The target is a DUF952 domain-containing protein from Alphaproteobacteria.

Target sequence: MTTKTAFRLATPDRWSEVMAAGSFAGDPHDVADGFIHLSAADQVEGTLVKHYNDHERLLLVEIDLSALGETVVWEKSRGGALFPHVYGEIPVSAVRGMRHVRRNEEGDWILPADLESRS

Starting minibinder sequence: SEEARERRRLRVKFFKAFFERMEDVESVDDALPVINLLYRMAEELGDVDLVKRIYESFIRRLREMEERGSSKEAALRLLFRFMLELRKAFARQ

Backbone model:
Amino acid sequence: MTTKTAFRLATPDRWSEVMAAGSFAGDPHDVADGFIHLSAADQVEGTLVKHYNDHERLLLVEIDLSALGETVVWEKSRGGALFPHVYGEIPVSAVRGMRHVRRNEEGDWILPADLESRS
Amino acid sequence: SEEARERRRLRVKFFKAFFERMEDVESVDDALPVINLLYRMAEELGDVDLVKRIYESFIRRLREMEERGSSKEAALRLLFRFMLELRKAFARQ
């Protein structure tokens, strides 16, 4: 059984299209790289800062990696940390939850307290 | 076809409504209007009898949550599961 969860950030409009389609085939940068980028719990804030700096609110979509099987490969990025990469589409049946995330008055992202995977 | 495009458009509208209304949920009491909205939209997208059974099941669950004084987080999880169950009813009908 899965003990791993990863996350995808998306606008509500983009994710509405994904839900209607039944699967997520990636955004242009995923297609260009050849796999879908996800973030582990402790990587979500970094992704927000690096790629979503001009957004005020997004969806944080929880993906069950066990539902994706062998298509999930943890690979090092230039920073040396392992990131979950999905070689294939993500069916919406792998989605376990969705939360809105938004910035506080200081411009910092407020993330759910239970996002971290802890024993 | 035009029918497939219209069905896709209605599905997108359903999910947009869900995401917008989730932002308005601050307590269990806020969930009922969302359940009612999604139910009405789903009647146009799926088997009316199946959609109604899903609706009635989740109304019962909501009443139980109201009695227990369940959290905002529990209400959001209920809405998420309701949305997913309705979605399963779209394509099969």
């Amino acid at each position: 059984m899965t003990t791993k969860t990863a996350f995808r950030l998306a606008t509500p409009d983009r994710w509405s299209e994904v839900m209607a389609a039944g699967s997520f085939a990636g955004d242009p940068h995923d297609v260009a790289d050849g796999f879908i980028h996800l973030s582990a719990a402790d990587q979500v804030e970094g992704t927000l800062v690096k790629h979503y700096n001009d957004h005020e609110r997004l969806l944080l979509v929880e993906i069950d990696l066990s539902a994706l099987g062998e298509t999930v490969v943890w690979e090092k990025s230039r920073g040396g940390a392992l990131f979950p990469h999905v070689y294939g589409e993500i069916p919406v049946s792998a989605v376990r939850g969705m939360r809105h995330v938004r910035r506080n008055e200081e411009g910092d992202w407020i993330l759910p307290a239970d996002l971290e995977s802890r024993s | 076809s035009e029918e497939a495009r219209e069905r896709r458009r209605l599905r997108v509208k359903f999910f947009k409504a869900f995401f917008e209304r989730m932002e308005d949920v601050e307590s269990v009491d806020d969930a009922l209007p969302v359940i009612n909205l999604l139910y009405r939209m789903a009647e146009e997208l799926g088997d009316v009898d199946l959609v109604k059974r899903i609706y009635e099941s989740f109304i019962r669950r909501l009443r139980e949550m109201e009695e227990r004084g369940s959290s905002k987080e529990a209400a959001l999880r209920l809405l998420f599961r309701f949305m997913l169950e309705l979605r399963k009813a779209f394509a099969r009908q």

All structures and binding effects described here are computed predictions, not measurements.

## Design 1: V12T

The binder's V12, on helix 1, rests against the target's E17. Swapping it for threonine is predicted to diminish binding sharply, so the starting sequence remains the working design. T12 touches target S16 and E17, and binder K16 gains a salt bridge to target D13. These contacts do not explain the loss.

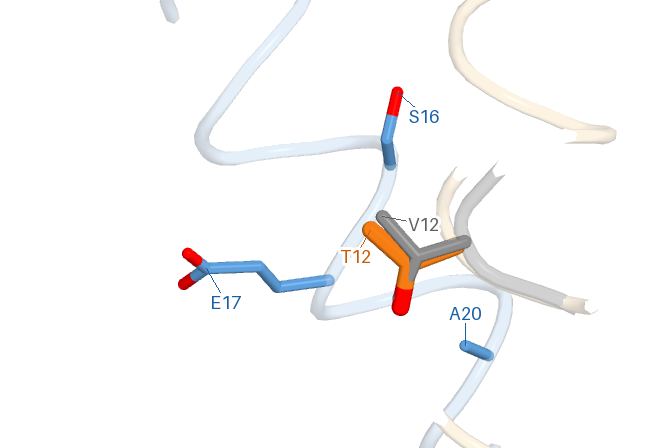
V12T beside target S16, E17 and A20, with the old side chain gray, the new one orange and target residues blue. Dashes in these pictures mark polar contacts in a single prediction; only those that persist from model to model count as bonds in the text.

## Design 2: L84V

On helix 4, binder L84 only grazes target M19 and V95. With valine there, the modelled interaction gets stronger, and L84V joins the working design. V84 makes no steady target contact, so the benefit may be indirect: a shorter side chain could let its neighbors settle better.

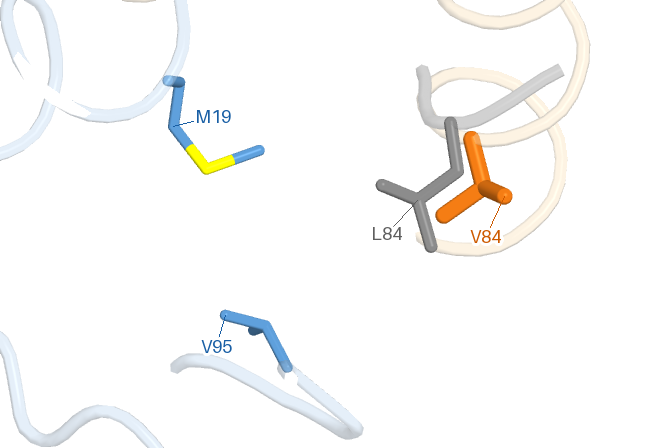
L84V with target M19 and V95.

## Design 3: R8L + F18L + E23Q

Binder R8 lies against target A20 and A21, F18 brushes target M98, and E23 forms salt bridges with target R57 and R102 while touching H100. Together the swaps are predicted to diminish binding greatly, and none is kept. The binder can no longer be placed reliably, and the effects of the three cannot be separated.

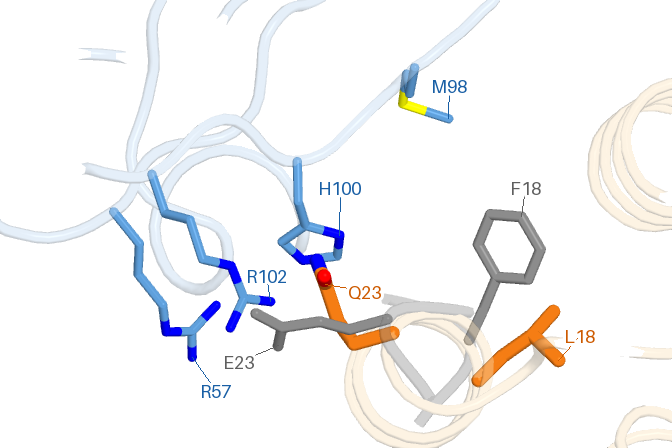
E23Q and F18L, laid onto the earlier pose, with target R57, M98, H100 and R102.

## Design 4: V12L + E23Q + F80Q

Binder V12 now skims target S16, E17 and A20, E23 pairs with the two target arginines, and F80 covers the target stretch from V95 to M98. The modelled interaction gets much weaker, and the swaps are dropped. No dependable pose emerges. A polar amide may suit the surface under position 80 poorly, though that swap is not tested alone.

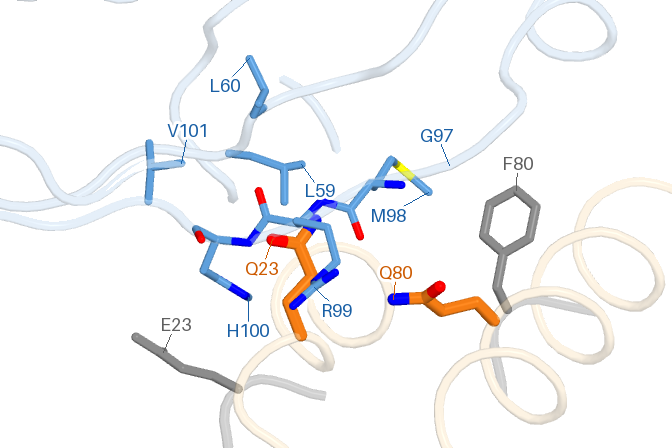
F80Q and E23Q, laid onto the earlier pose, near target L59, G97, M98 and H100.

## Design 5: V12T + F19I + R87Q

Binder V12 has only its light contacts, and R87 leans on target V92. Binder F19 sits among target P12, W15, S16, L59 and M98, with a backbone hydrogen bond to H100. This combination is predicted to boost binding, and all three swaps enter the working design.

I19 keeps target W15, L59, M98 and the hydrogen bond, suggesting that a compact hydrophobic side chain is enough. T12 meets target S16 and E17, and Q87 meets target M19. Binder R77 gains a salt bridge to target E62 and a hydrogen bond to the R96 backbone, though it also nears the like-charged R118. No single swap can take the credit, and V12T fared badly on its own.

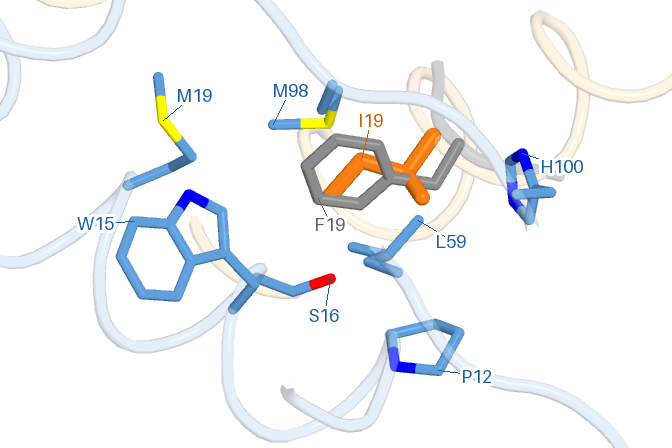
F19I among target P12, W15, S16, M19, L59, M98 and H100.

## Design 6: L37E

Binder L37, on helix 2, has no steady contact with the target. Glutamate leaves predicted binding essentially unchanged and is not adopted. E37 makes no lasting contact either, which probably explains why the added charge matters so little.

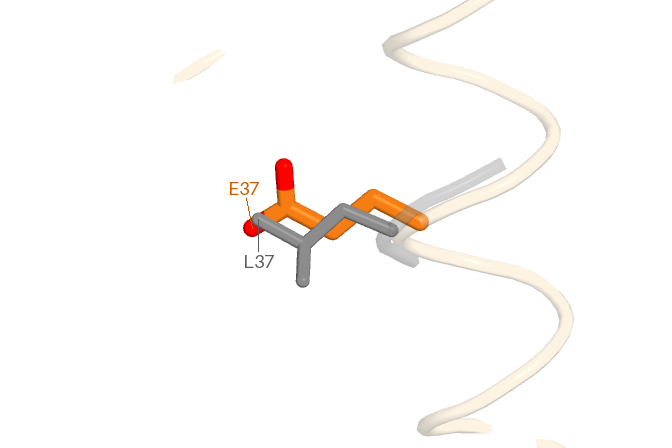
L37E, with no target residue close enough to draw.

## Design 7: L76I + F80Y + M83W

Along helix 4, binder L76 touches target R99, F80 covers target V95 to M98, and M83 contacts target M19 and M98. The modelled interaction becomes far weaker, and the working design stands. There is no trustworthy pose to inspect, but the larger tyrosine and tryptophan may crowd a closely fitting surface.

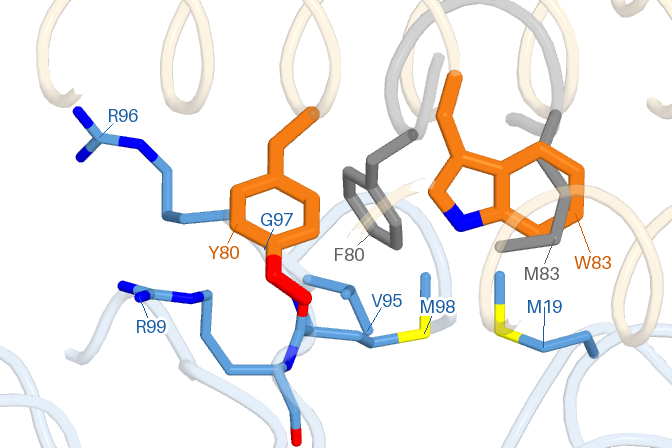
F80Y and M83W with target M19 and V95 through R99.

## Design 8: K72Q

Binder K72 holds a positive charge near the target's positive R99. With neutral glutamine, the modelled interaction stays about as strong, so lysine is retained. Q72 just reaches R99, and binder Q87 picks up target V92. The like-charge pairing apparently costs little.

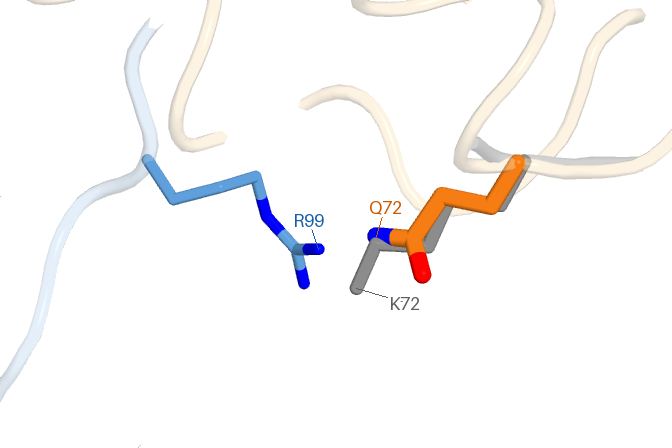
K72Q next to target R99.

## Design 9: E73Q + R77K + Q87D

Binder E73 lightly touches target R99 and D114, R77 bonds to target E62 and the R96 backbone, and Q87 rests on target M19. The swaps are predicted to diminish binding and are set aside.

Q73 still grazes D114, but K77 and D87 make no steady contact, and several other contacts rearrange. Lysine lacks arginine's reach and its broad hydrogen-bonding group, so the lost E62 bridge is one plausible contributor.

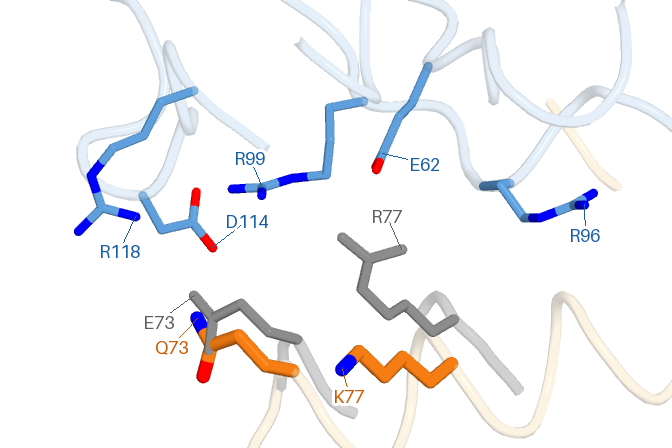
R77K and E73Q with target E62, R96, R99, D114 and R118.

## Design 10: E23R + K72E + E73A

Binder E23 pairs with target R57 and R102, K72 lies near target R99, and E73 skims target R99 and D114. Predicted binding diminishes steeply, and nothing carries forward. The pose is uncertain. Placing arginine opposite two target arginines could cause repulsion, although two other charges change at once.

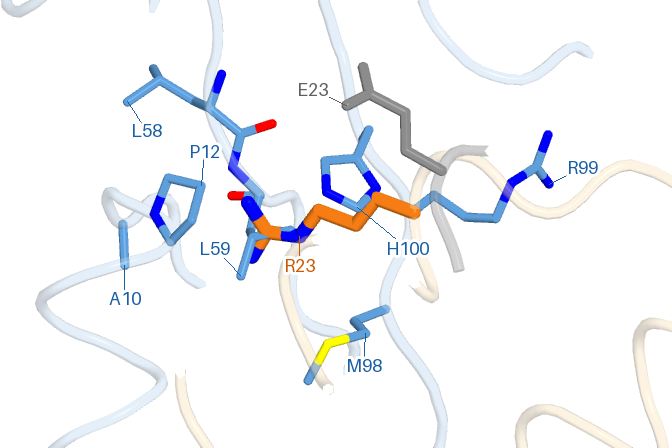
E23R, laid onto the earlier pose, near target P12, L59, M98 and H100.

## Design 11: E23R + K72E + L76F

The same two charge reversals now accompany a swap at binder L76, which lies against target R99. Again the modelled interaction gets much weaker, and the swaps are discarded. R23 touches target H100 but trades the salt bridges for a like-charge approach to R57. E72 finds no steady partner, while F76 contacts target M98 and R99. Repulsion at position 23 fits both designs without being isolated in either.

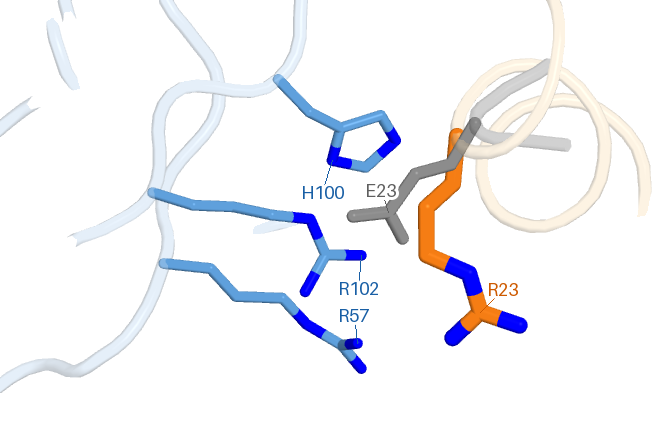
E23R with target R57, H100 and R102.

## Design 12: E23N

Here binder E23, which bridges to target R57 and R102 and touches H100, changes alone. Asparagine is predicted to diminish binding, so glutamate stays. N23 keeps only the H100 contact. Lost charge pairing may contribute, or the short amide may itself fit poorly.

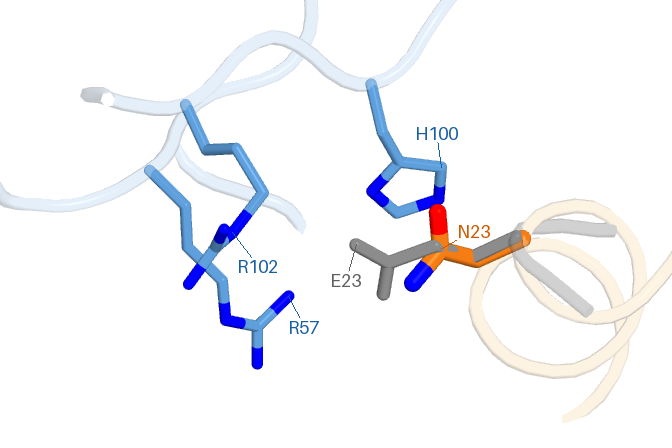
E23N with target R57, H100 and R102.

## Design 13: E23G

Glycine removes the same salt-bridging side chain altogether. The modelled interaction holds roughly level, and the working design keeps E23. G23 makes only glancing contact with target H100. The bridges therefore seem dispensable, and their loss alone cannot explain the asparagine result.

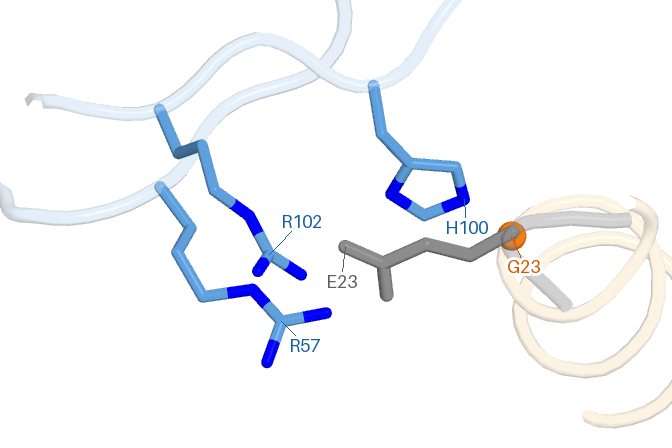
E23G with target R57, H100 and R102.

## Design 14: I19L

Binder I19 nestles against target W15, L59 and M98 and has a backbone hydrogen bond to H100. With its isomer leucine, the modelled interaction gets weaker, so isoleucine remains. L19 retains L59 and M98 but loses W15 and the hydrogen bond. Where the side chain branches seems to matter, even at equal size.

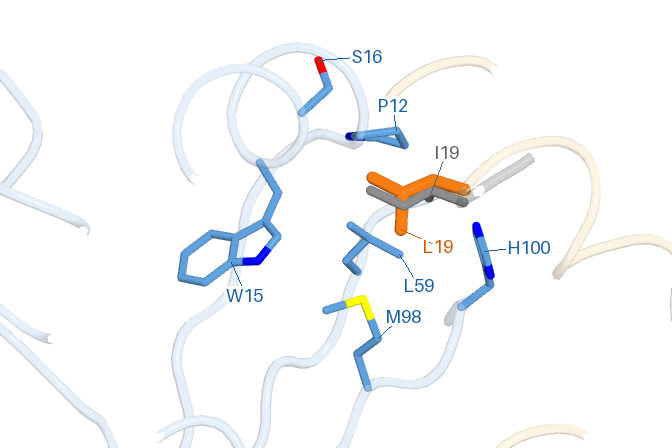
I19L among target P12, W15, S16, L59, M98 and H100.

## Design 15: I19L + E23H + Q87F

Binder I19 occupies that hydrophobic patch, E23 faces the target arginines, and Q87 touches target M19. These swaps are predicted to diminish binding heavily and are left behind. No reliable pose is found. I19L, already unfavorable alone, probably accounts for part of the drop.

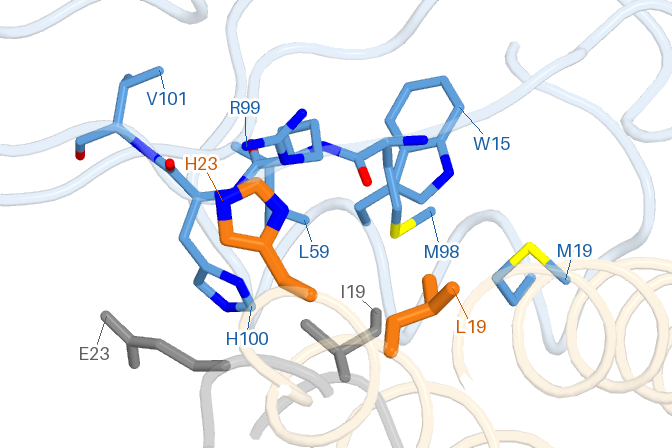
I19L and E23H, laid onto the earlier pose, near target W15, M19, L59, M98 and H100.

## Design 16: I19G + R77E + Q87H

Binder I19 contacts target W15, L59 and M98, R77 pairs with target E62, and Q87 lies on target M19. The modelled interaction gets far weaker, leaving the working design as it is.

The binder shifts position. G19 has no steady contact, and binder T12 and F15 both leave target S16. E77 now hydrogen-bonds to target H100, and H87 to the backbone of target M19. These new bonds seemingly cannot replace the lost hydrophobic packing and salt bridge.

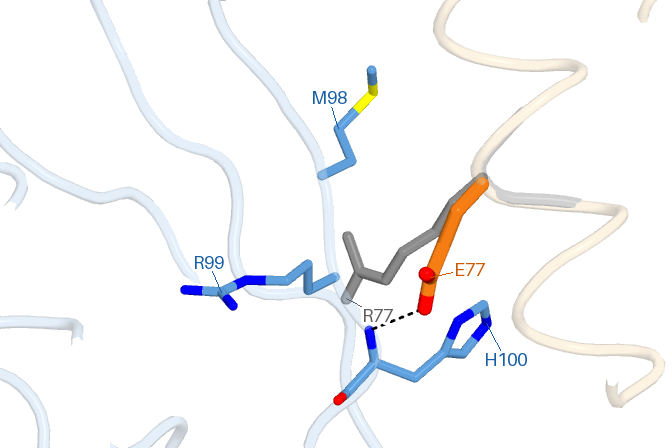
R77E with target M98, R99 and H100, the old binder laid onto the new pose.

## Design 17: F80V

Binder F80 spreads its ring over target V95, R96, G97 and M98. Valine is predicted to boost binding and enters the working design. V80 reaches the same residues, while binder V84 gains target S93 and Q87 gains target G22 and V92. The smaller hydrophobic side chain likely lets helix 4 sit more snugly.

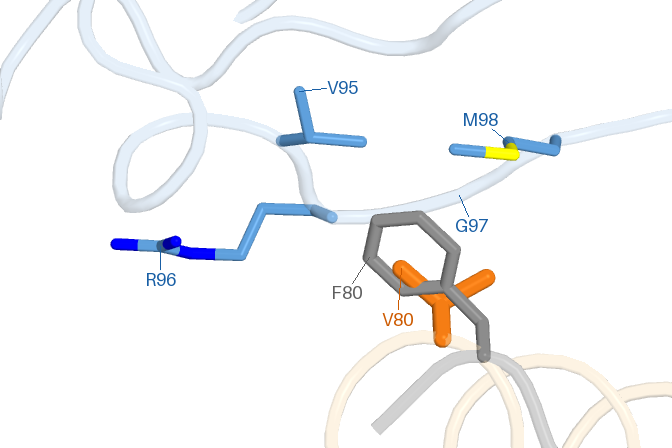
F80V against target V95, R96, G97 and M98.

## What the predictions favor

Design 17 is the best overall. It carries V12T + F19I + F80V + L84V + R87Q, has a confidently modelled interface, and is predicted to bind far better than the start.

Final sequence: SEEARERRRLRTKFFKAFIERMEDVESVDDALPVINLLYRMAEELGDVDLVKRIYESFIRRLREMEERGSSKEAALRLLVRFMVELQKAFARQ

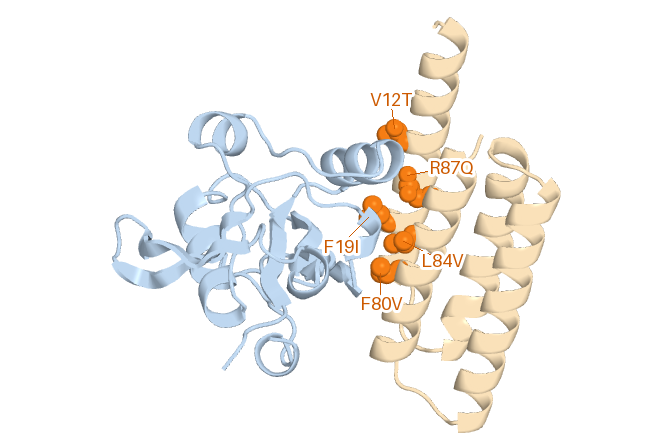
The final complex, with the target pale blue, the binder pale orange and side chains that differ from the start as orange spheres.

The predictions favor compact hydrophobic side chains at the center of an interface formed by binder helices 1 and 4. Isoleucine at 19 suits target W15, L59 and M98, valine at 80 suits target V95 to M98, and valine is preferred to leucine at 84. Binder F15 and M83 add nonpolar packing around target M19.

Around this center, the favored design is polar. Binder T12 lies on target S16 and E17, and Q87 on target M19, G22 and V92. Salt bridges join binder K16 to target D13, E23 to target R102, E73 to target R99 and R118, and R77 to target E62. Contacts do not all carry equal weight: glycine at 23 does about as well as glutamate.

The predictions argue against leucine at 19 and asparagine at 23. Less certainly, because these swaps come only in combinations, they also disfavor glycine at 19, arginine at 23, replacing R77, glutamine or tyrosine at 80, and tryptophan at 83.